Designing a nanobody against a TetR family transcriptional regulator

The target is a TetR family transcriptional regulator from Paracoccaceae, possibly a single domain of the protein: MSRPRSVPDAKVMSVVRKLLASGGERAASFAAVSQAAGLAGSSLVQRYGSRQGMVRAALVDGWSDLMARTEAAAGAAPRGAKGGTGFLKQLERGGGDLIALLAPRQRDPALRDLAEGWRARVEAELALRIGTGEGQKPARARDAATLAFAAWLGRLLWQQAGPGGATGLKLKTIVRGRG

The starting binder is a 126-residue nanobody (VHH): QVQLQESGGGLVAAGGSLRLSCAASGNIFNIGVVGWYRQAPGKERELVASILSPYFTLYADSVKGRFTISRDNAKNTVYLAMASLKPEDTAVYYCAAAPLNTGSFKGLSASDYQYWGQGTQVTVSS

The predicted pose of the binder on its target:
């Protein structure tokens, strides 16, 4: 039996992720999601099986969305360091809940696989742009991309730590590899 | 409850193409991974391809480059586009789904798949 869905799954998934980002895993109760999405708790149980299933579905959806945004950002970013900076800048613009996506991967192998796939994609796109110069060794470009990715995540994590933004680390410094 | 129905099988000459469809009549969002399995006569069921999301797919080595799995969530349907078919591809093809809380996407086995279709025959003539 298949019923028309008055509230699309995409909306429910977005609501769940917003609650996770603002209040952690416990904020995404059936009651809270029901109130925010306008869908009865019994319908949430029917769709997702459990609160844990609902949260996991929202996280899987979130990784898919992030990957799509990563591909779009890569498609818009030219080769070279300026392109690498633009790539990261575009990706930052779309992702306010990355920490909420990352934290649960510690205990969920499927979420870990998704996170690793995303990391590998971002590093590959950075390596391509860092290593655009003729004669660049692929291994050196990959090492630089790994460092840039780690620094970029650190920047994102601390960007809202206080009035002055937690770091002074600029995207162009990250891409150009000066640490 | 999710119910799965395969279609698109049939007889095709070697080198030909087919597209299999797996329509879900239940709530596909309770399904974490959708996979295509096949079973040739006298052989064990083997994974052909699986999909967790548009950007997270797996393929058996024997079909890489020839088969493409895709998902259309609006239609609750998963597809297996098969090209450059070989007589070795002759089998019953099954659509299967595994719940969201099962183990690693890459580590799933046939026993992790809770829902199965009844299968569709693909026969590739030499």
């Amino acid at each position: 039996m298949s019923r028309p869905r008055s509230v699309p799954d995409a909306k429910v998934m977005s609501v769940v992720r917003k609650l996770l980002a603002s209040g952690g895993e416990r904020a995404a109760s059936f009651a809270a999601v029901s109130q925010a999405a306008g869908l009865a708790g019994s319908s949430l149980v029917q769709r997702y099986g459990s609160r844990q299933g609902m949260v996991r579905a929202a996280l899987v959806d979130g990784w898919s969305d992030l990957m799509a945004r990563t591909e779009a950002a890569a498609g818009a970013a030219p080769r070279g360091a300026k392109g690498g900076t633009g790539f990261l800048k575009q990706l930052e613009r779309g992702g306010g809940d990355l920490i909420a996506l990352l934290a649960p991967r510690q205990r969920d192998p499927a979420l870990r696989d998704l996170a690793e796939g995303w990391r590998a994609r971002v590093e590959a796109e950075l390596a391509l742009r860092i290593g655009t110069g003729e004669g660049q060794k692929p291994a050196r470009a990959r090492d630089a991309a790994t460092l840039a990715f780690a620094a970029w995540l650190g920047r994102l994590l601390w960007q809202q730590a206080g009035p002055g933004g937690a770091t002074g680390l600029k995207l162009k410094t990250i891409v150009r590899g000066r640490g | 409850q999710v119910q799965l129905q395969e279609s698109g099988g049939g007889l095709v000459a070697a080198g030909g193409s087919l597209r299999l469809s797996c329509a879900a009549s239940g709530n596909i969002f309770n399904i974490g991974v959708v996979g295509w399995y096949r079973q040739a006569p006298g052989k064990e069921r083997e994974l052909v391809a699986s999909i967790l999301s548009p950007y997270f797919t797996l393929y058996a080595d024997s079909v890489k480059g020839r088969f493409t799995i895709s998902r259309d969530n609006a239609k609750n349907t998963v597809y297996l586009a098969m090209a450059s078919l070989k007589p070795e591809d002759t089998a019953v093809y099954y659509c299967a789904a595994a719940p969201l809380n099962t183990g690693s996407f890459k580590g799933l086995s046939a026993s992790d798949y809770q829902y199965w279709g009844q299968g569709t025959q693909v026969t590739v003539s030499s």

The site is mostly helical. The binder's CDR1 loop meets target Asp9, Arg47 and Tyr48. CDR2 lies against a largely nonpolar surface formed by target Val60, Met67, Ala68 and Leu114, with Glu71 at its edge, and CDR3 reaches target Arg56, Pro109 and Asp113. Residues are numbered sequentially along each chain, not by an antibody numbering scheme.

All structures and outcomes here are computed rather than measured, with the effect of each change judged from a predicted complex. Each round makes one or more substitutions in the parent sequence, meaning the best design up to that point, and is compared with it.

Round 1 changes phenylalanine 29 to leucine in CDR1, and threonine 102 to serine and glycine 103 to glutamine in CDR3. Binder Phe29 rests against target Asp9, Thr102 has no consistent contact, and Gly103 only grazes target Pro109 and Ala110. Predicted affinity increases, and all three substitutions enter the parent sequence. Binder Ser102 hydrogen bonds to target Arg56, the Gln103 backbone bonds to the backbone of target Ala110, and binder Leu100 now also touches Ala110. Leu29 gives up the Asp9 contact. A better seated CDR3 is a plausible explanation, although the gain cannot be assigned to any one substitution.

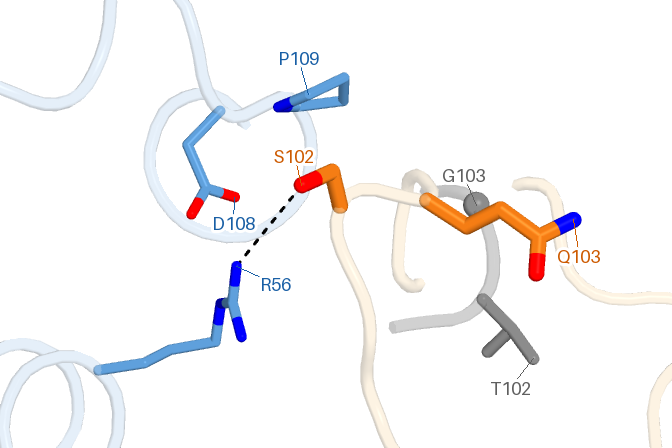
Binder threonine 102 to serine and glycine 103 to glutamine near target Arg56, Asp108 and Pro109, with the old binder overlaid on the new pose, old side chains in gray, new ones in orange and target residues in blue. These views use one predicted model apiece and draw its polar contacts as dashes; the discussion ignores those that don't recur across predictions.

Round 2 stays in CDR3, with alanine 98 to lysine and phenylalanine 105 to tryptophan. Binder Ala98 makes no lasting contact with the target, while Phe105 hydrogen bonds through its backbone to target Asp113. The pair is predicted to be beneficial and is carried forward. Trp105 keeps the backbone bond and also lies against target Asp113 and Leu114, and binder Lys106 gains side-by-side contact with Asp113. Binder Ser102 leaves target Arg56, settles against Asp108 and takes over the backbone bond to Ala110 from Gln103. The larger indole ring probably covers surface that phenylalanine could not reach. Lys98 has no steady contact, but an indirect contribution cannot be excluded.

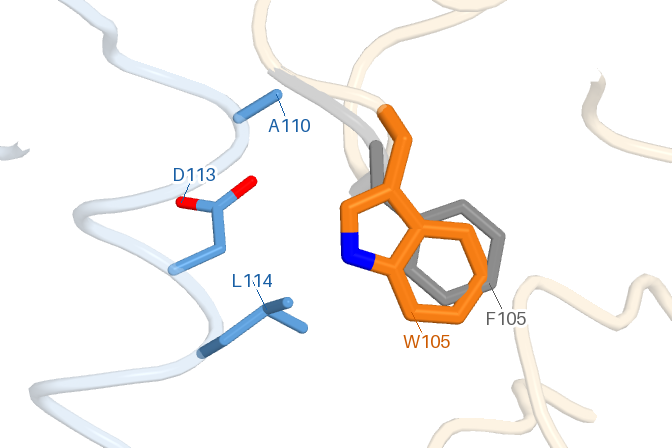
Binder phenylalanine 105 to tryptophan, with target Ala110, Asp113 and Leu114.

Round 3 combines proline 54 to valine in CDR2 with serine 102 to glutamate and lysine 106 to leucine in CDR3. Binder Pro54 brushes target Ser64, Ser102 sits against Asp108 while bonding to Ala110, and Lys106 lies on Asp113. Predicted binding is greatly reduced, and the parent sequence stays as it is. The variant cannot be placed on the target with confidence, so there are no new contacts to interpret. Charge may matter, since the changes put a carboxylate near target Asp108 and take a positive charge away from Asp113. Losing the proline could also loosen CDR2.

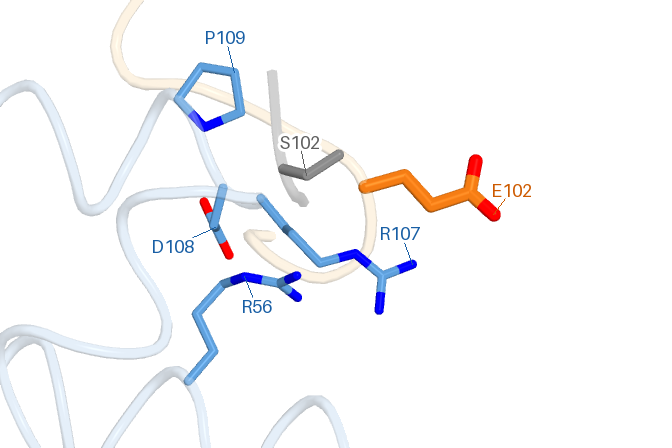
Binder serine 102 to glutamate, overlaid on the parent's pose, with target Arg56, Arg107, Asp108 and Pro109.

Round 4 makes leucine 52 to alanine and phenylalanine 56 to serine in CDR2, along with leucine 100 to glycine in CDR3. Binder Leu52 touches target Val60 and Leu114, and Phe56 touches Trp63, Met67 and Leu114. Leu100 lies against target Arg56 and Ala110, with a backbone hydrogen bond to Arg56. The variant scores far below the parent sequence and is dropped. No reliable binding pose emerges. Shrinking three large nonpolar side chains at once probably removes much of the buried surface, but their separate costs are unknown.

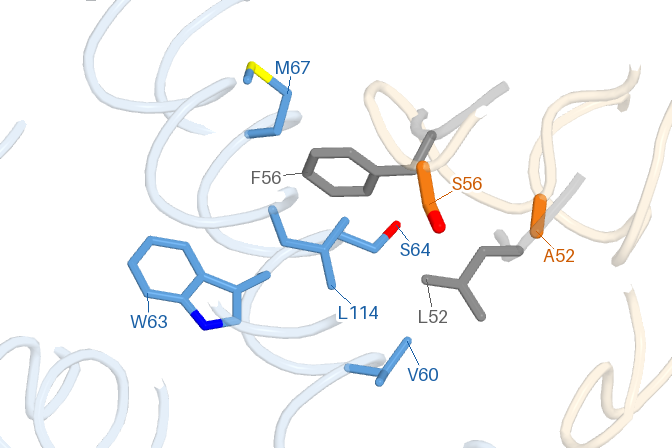
Binder phenylalanine 56 to serine and leucine 52 to alanine, with target Val60, Trp63, Ser64, Met67 and Leu114.

Round 5 tests phenylalanine 56 to tyrosine alone, adding a hydroxyl to the ring that sits among target Trp63, Met67 and Leu114. Predicted affinity decreases, so phenylalanine is retained. Tyr56 keeps all three contacts and adds a hydrogen bond to the backbone of target Leu114. In CDR3, however, the bonds from binder Ser102 to target Ala110 and from binder Trp105 to target Asp113 both disappear. Accommodating the hydroxyl may, in this sequence, shift the binder enough to cost more than the new bond provides.

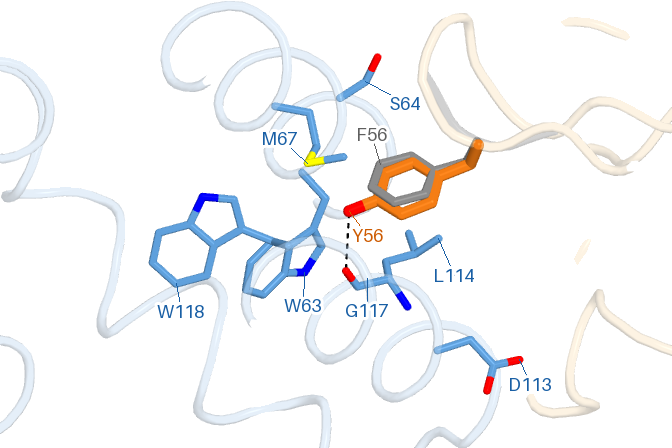
Binder phenylalanine 56 to tyrosine, with target Trp63, Ser64, Met67, Asp113, Leu114, Gly117 and Trp118.

Round 6 changes asparagine 30 to aspartate in CDR1. Binder Asn30 hydrogen bonds to the backbone of target Arg47 and leans on Tyr48. The substitution is predicted to be strongly deleterious and is not kept. Asp30 holds no steady contact, and neighboring binder Asn27 loses both its bond to the target Gln46 backbone and its contact with Arg47. Binder Leu100 picks up target Val60, evidently without compensating. Asparagine and aspartate have nearly the same shape, but only the amide can donate a hydrogen bond to a backbone carbonyl, which is probably what this position requires.

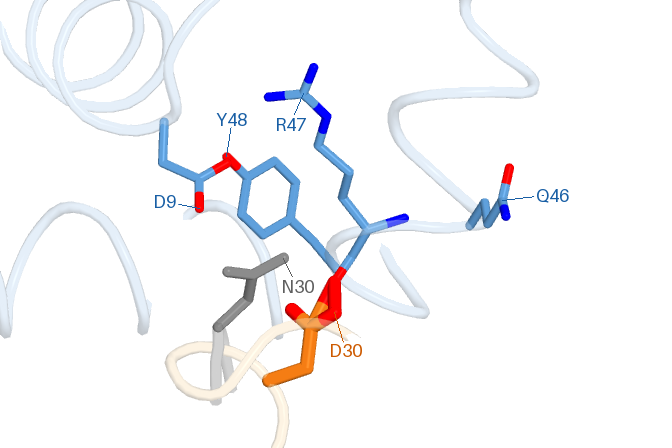
Binder asparagine 30 to aspartate, with target Asp9, Gln46, Arg47 and Tyr48.

Round 7 pairs isoleucine 31 to glutamate in CDR1 with leucine 52 to glutamine in CDR2. Binder Ile31 rests on target Tyr48, and Leu52 on target Val60 and Leu114. Predicted affinity decreases sharply, leaving the parent sequence in place. The prediction finds no convincing position for the binder. Both changes put polar groups where hydrocarbon met the target, and burying such groups without partners is costly. Either or both could be responsible.

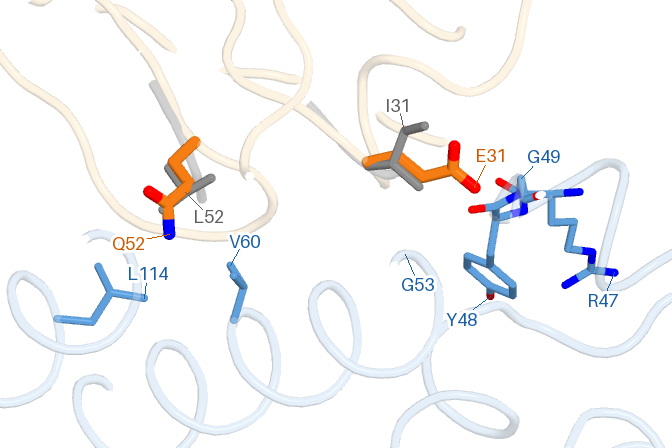
Binder leucine 52 to glutamine and isoleucine 31 to glutamate, overlaid on the parent's pose, with target Arg47, Tyr48, Gly49, Gly53, Val60 and Leu114.

Round 8 changes serine 53 to threonine in CDR2, where the serine makes only glancing contact with target Val60 and Ser64. Predicted binding is improved, and Thr53 joins the parent sequence. The threonine both hydrogen bonds to target Ser64 and fits against it, while the backbone bond from binder Leu100 to target Arg56 is lost. The added methyl group probably fills a little space and helps hold the hydroxyl toward its partner. As this is the only substitution, the gain can be credited to it.

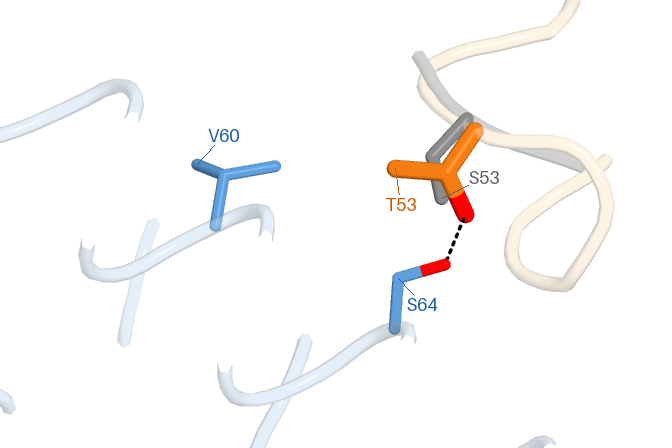
Binder serine 53 to threonine, with target Val60 and Ser64.

Round 9 makes leucine 52 to methionine and threonine 53 to valine. Binder Leu52 contacts target Val60 and Leu114, and Thr53 supplies the hydrogen bond to Ser64. The variant scores far below the parent sequence, and neither change is adopted. Met52 touches the same residues as leucine, and Val53 touches target Val60 and Ser64 but has no hydroxyl to bond with. CDR1 also loosens: binder Asn27 loses its bond to target Gln46, and Asn30 and Ile31 no longer rest on Tyr48. The missing hydroxyl or the different shape of methionine could be shifting the binder, and this round does not separate the two.

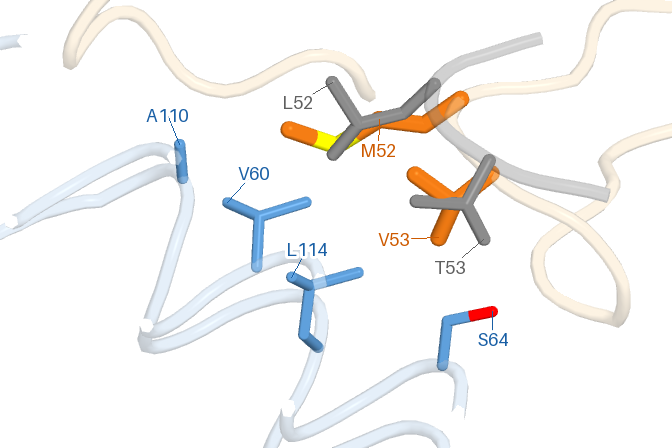
Binder leucine 52 to methionine and threonine 53 to valine, with target Val60, Ser64, Ala110 and Leu114.

Round 10 returns to phenylalanine 56 to tyrosine, now with Thr53 present. In this parent sequence, binder Phe56 touches target Trp63, Ser64, Met67 and Leu114. Predicted binding is essentially unchanged, and phenylalanine stays. Tyr56 preserves these contacts and again bonds to the target Leu114 backbone, this time without disturbing CDR3. Thr53 may steady the pose enough to tolerate the hydroxyl. In neither background does the extra hydrogen bond bring a predicted gain, perhaps because it only repays the cost of taking the hydroxyl out of water.

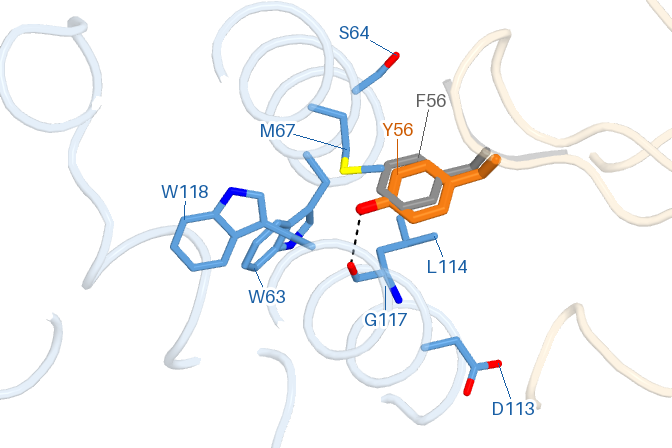
Binder phenylalanine 56 to tyrosine in the Thr53 background, with target Trp63, Ser64, Met67, Asp113, Leu114, Gly117 and Trp118.

Round 11 changes leucine 100 to aspartate in CDR3, where the leucine lies against target Arg56 and Ala110. Predicted affinity decreases steeply, and the substitution is discarded. Asp100 forms no salt bridge with the arginine, nor any other stable contact. Binder Ser102 loses its bond to target Ala110, Trp105 comes off target Leu114, and Asn27 loses its bond to target Gln46. The leucine seems to supply nonpolar bulk that supports the surrounding loop, a role that a short, charged side chain cannot fill even beside an opposite charge.

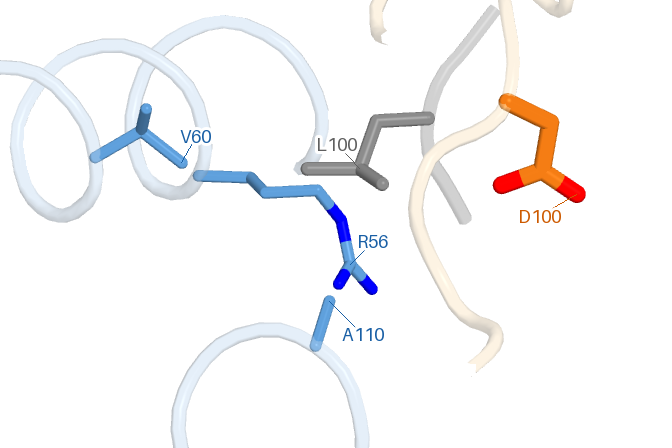
Binder leucine 100 to aspartate, with target Arg56, Val60 and Ala110.

Round 12 combines tyrosine 55 to isoleucine, phenylalanine 56 to leucine and serine 102 to proline. Binder Tyr55 covers target Met67, Ala68 and Glu71, while Phe56 sits among Trp63, Ser64, Met67 and Leu114. Ser102 touches target Asp108 and bonds backbone to backbone with Ala110. The set is predicted to be strongly deleterious and is not carried forward. The placement of the binder becomes uncertain. Smaller aliphatic side chains may cover the helix less well than the two rings, and proline both restricts the CDR3 backbone and removes its amide hydrogen at that position. Any of these could contribute.

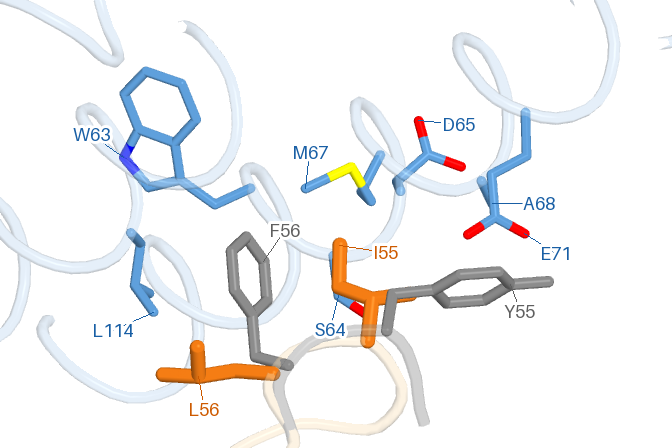
Binder tyrosine 55 to isoleucine and phenylalanine 56 to leucine, overlaid on the parent's pose, with target Trp63, Ser64, Asp65, Met67, Ala68, Glu71 and Leu114.

Round 13 tests leucine 52 to glutamine by itself, at the contact with target Val60 and Leu114. Predicted binding is greatly reduced, so leucine remains. As in round 7, no dependable pose is found, and here this one substitution is enough. Glutamine is similar to leucine in size, which suggests that the problem is polarity: the side chains of valine and leucine offer its amide no hydrogen bonding partner.

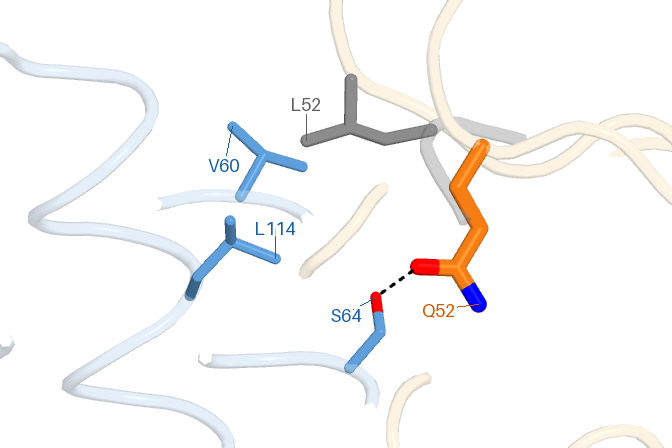
Binder leucine 52 to glutamine, with target Val60, Ser64 and Leu114.

Round 14 makes tyrosine 55 to phenylalanine, phenylalanine 56 to methionine and leucine 100 to asparagine. Binder Tyr55 lies on target Met67, Ala68 and Glu71, Phe56 on Trp63, Ser64, Met67 and Leu114, and Leu100 on Arg56 and Ala110. The variant scores far below the parent sequence and is set aside. Its complex is too uncertain to show contacts. A polar residue at 100 is a reasonable suspect given round 11, as is the loss of the ring at 56. The round does not establish whether the Tyr55 hydroxyl matters.

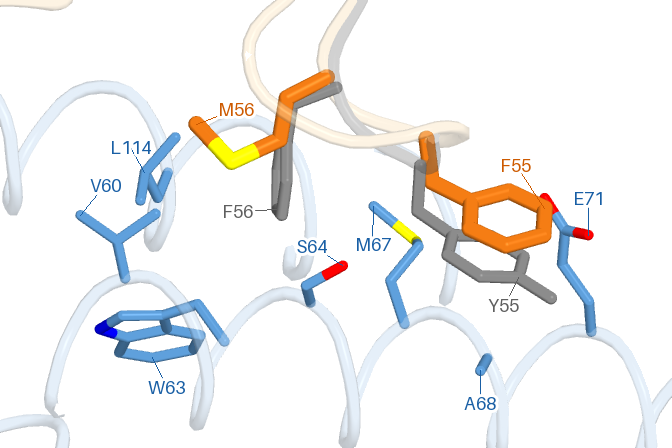
Binder phenylalanine 56 to methionine and tyrosine 55 to phenylalanine, overlaid on the parent's pose, with target Val60, Trp63, Ser64, Met67, Ala68, Glu71 and Leu114.

Round 15 changes phenylalanine 56 to proline alone, replacing the ring that contacts target Trp63, Ser64, Met67 and Leu114. Predicted affinity decreases by a large margin, and the parent sequence stands. The variant has no well-defined position on the target. Proline probably cannot reach the surface that phenylalanine covers, and it may also distort CDR2, which already has a proline at 54.

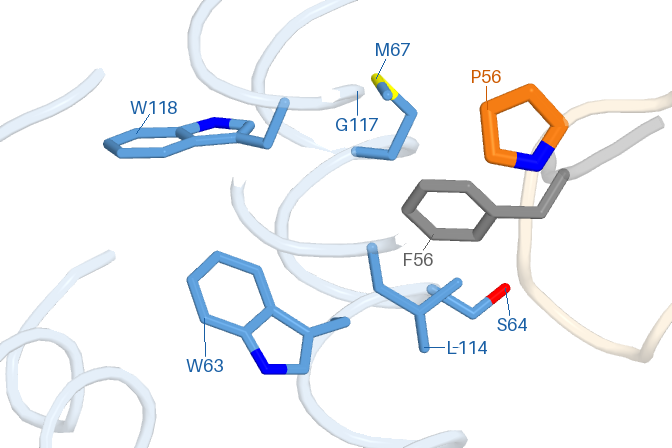
Binder phenylalanine 56 to proline, overlaid on the parent's pose, with target Trp63, Ser64, Met67, Leu114, Gly117 and Trp118.

The best design overall is the one from round 8: QVQLQESGGGLVAAGGSLRLSCAASGNILNIGVVGWYRQAPGKERELVASILTPYFTLYADSVKGRFTISRDNAKNTVYLAMASLKPEDTAVYYCAAKPLNSQSWKGLSASDYQYWGQGTQVTVSS

It differs from the start by Leu29, Thr53, Lys98, Ser102, Gln103 and Trp105. Its predicted binding is far better than that of the starting nanobody, and its interface is modelled with confidence.

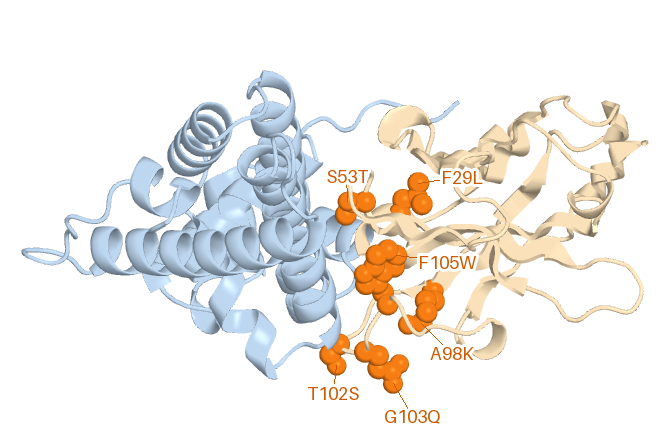
The whole final complex, with the target in pale blue, the binder in pale orange and the side chains that differ from the start as orange spheres.

The predictions favor a binder that covers the target's nonpolar patch of Val60, Trp63, Met67 and Leu114 with leucine at 52 and an aromatic ring at 56. Phenylalanine suits 56, and tyrosine at best matches it. Threonine at 53 is preferred over serine for engaging target Ser64. Binder Tyr55 extends the contact to target Ala68 and Glu71, though it is never varied alone.

In CDR3, the predictions favor leucine at 100 against target Arg56 and Ala110. The best design also has Ser102 beside target Asp108 with a backbone bond to Ala110, Trp105 over Asp113 and Leu114, and Ser104 and Lys106 at Asp113, although their individual contributions are not isolated. In CDR1, a hydrogen bond donor at 30 appears important: Asn30 and Asn27 bond to the backbone of target Arg47 and Gln46, respectively, while Ile31 rests on Tyr48.

The clearest things to avoid are aspartate at 30 or 100, glutamine at 52 and proline at 56, each of which greatly reduces predicted binding on its own. Every variant that removes the aromatic ring at 56 fares poorly, and neither a nearby opposite charge nor one extra hydrogen bond is enough to expect a gain.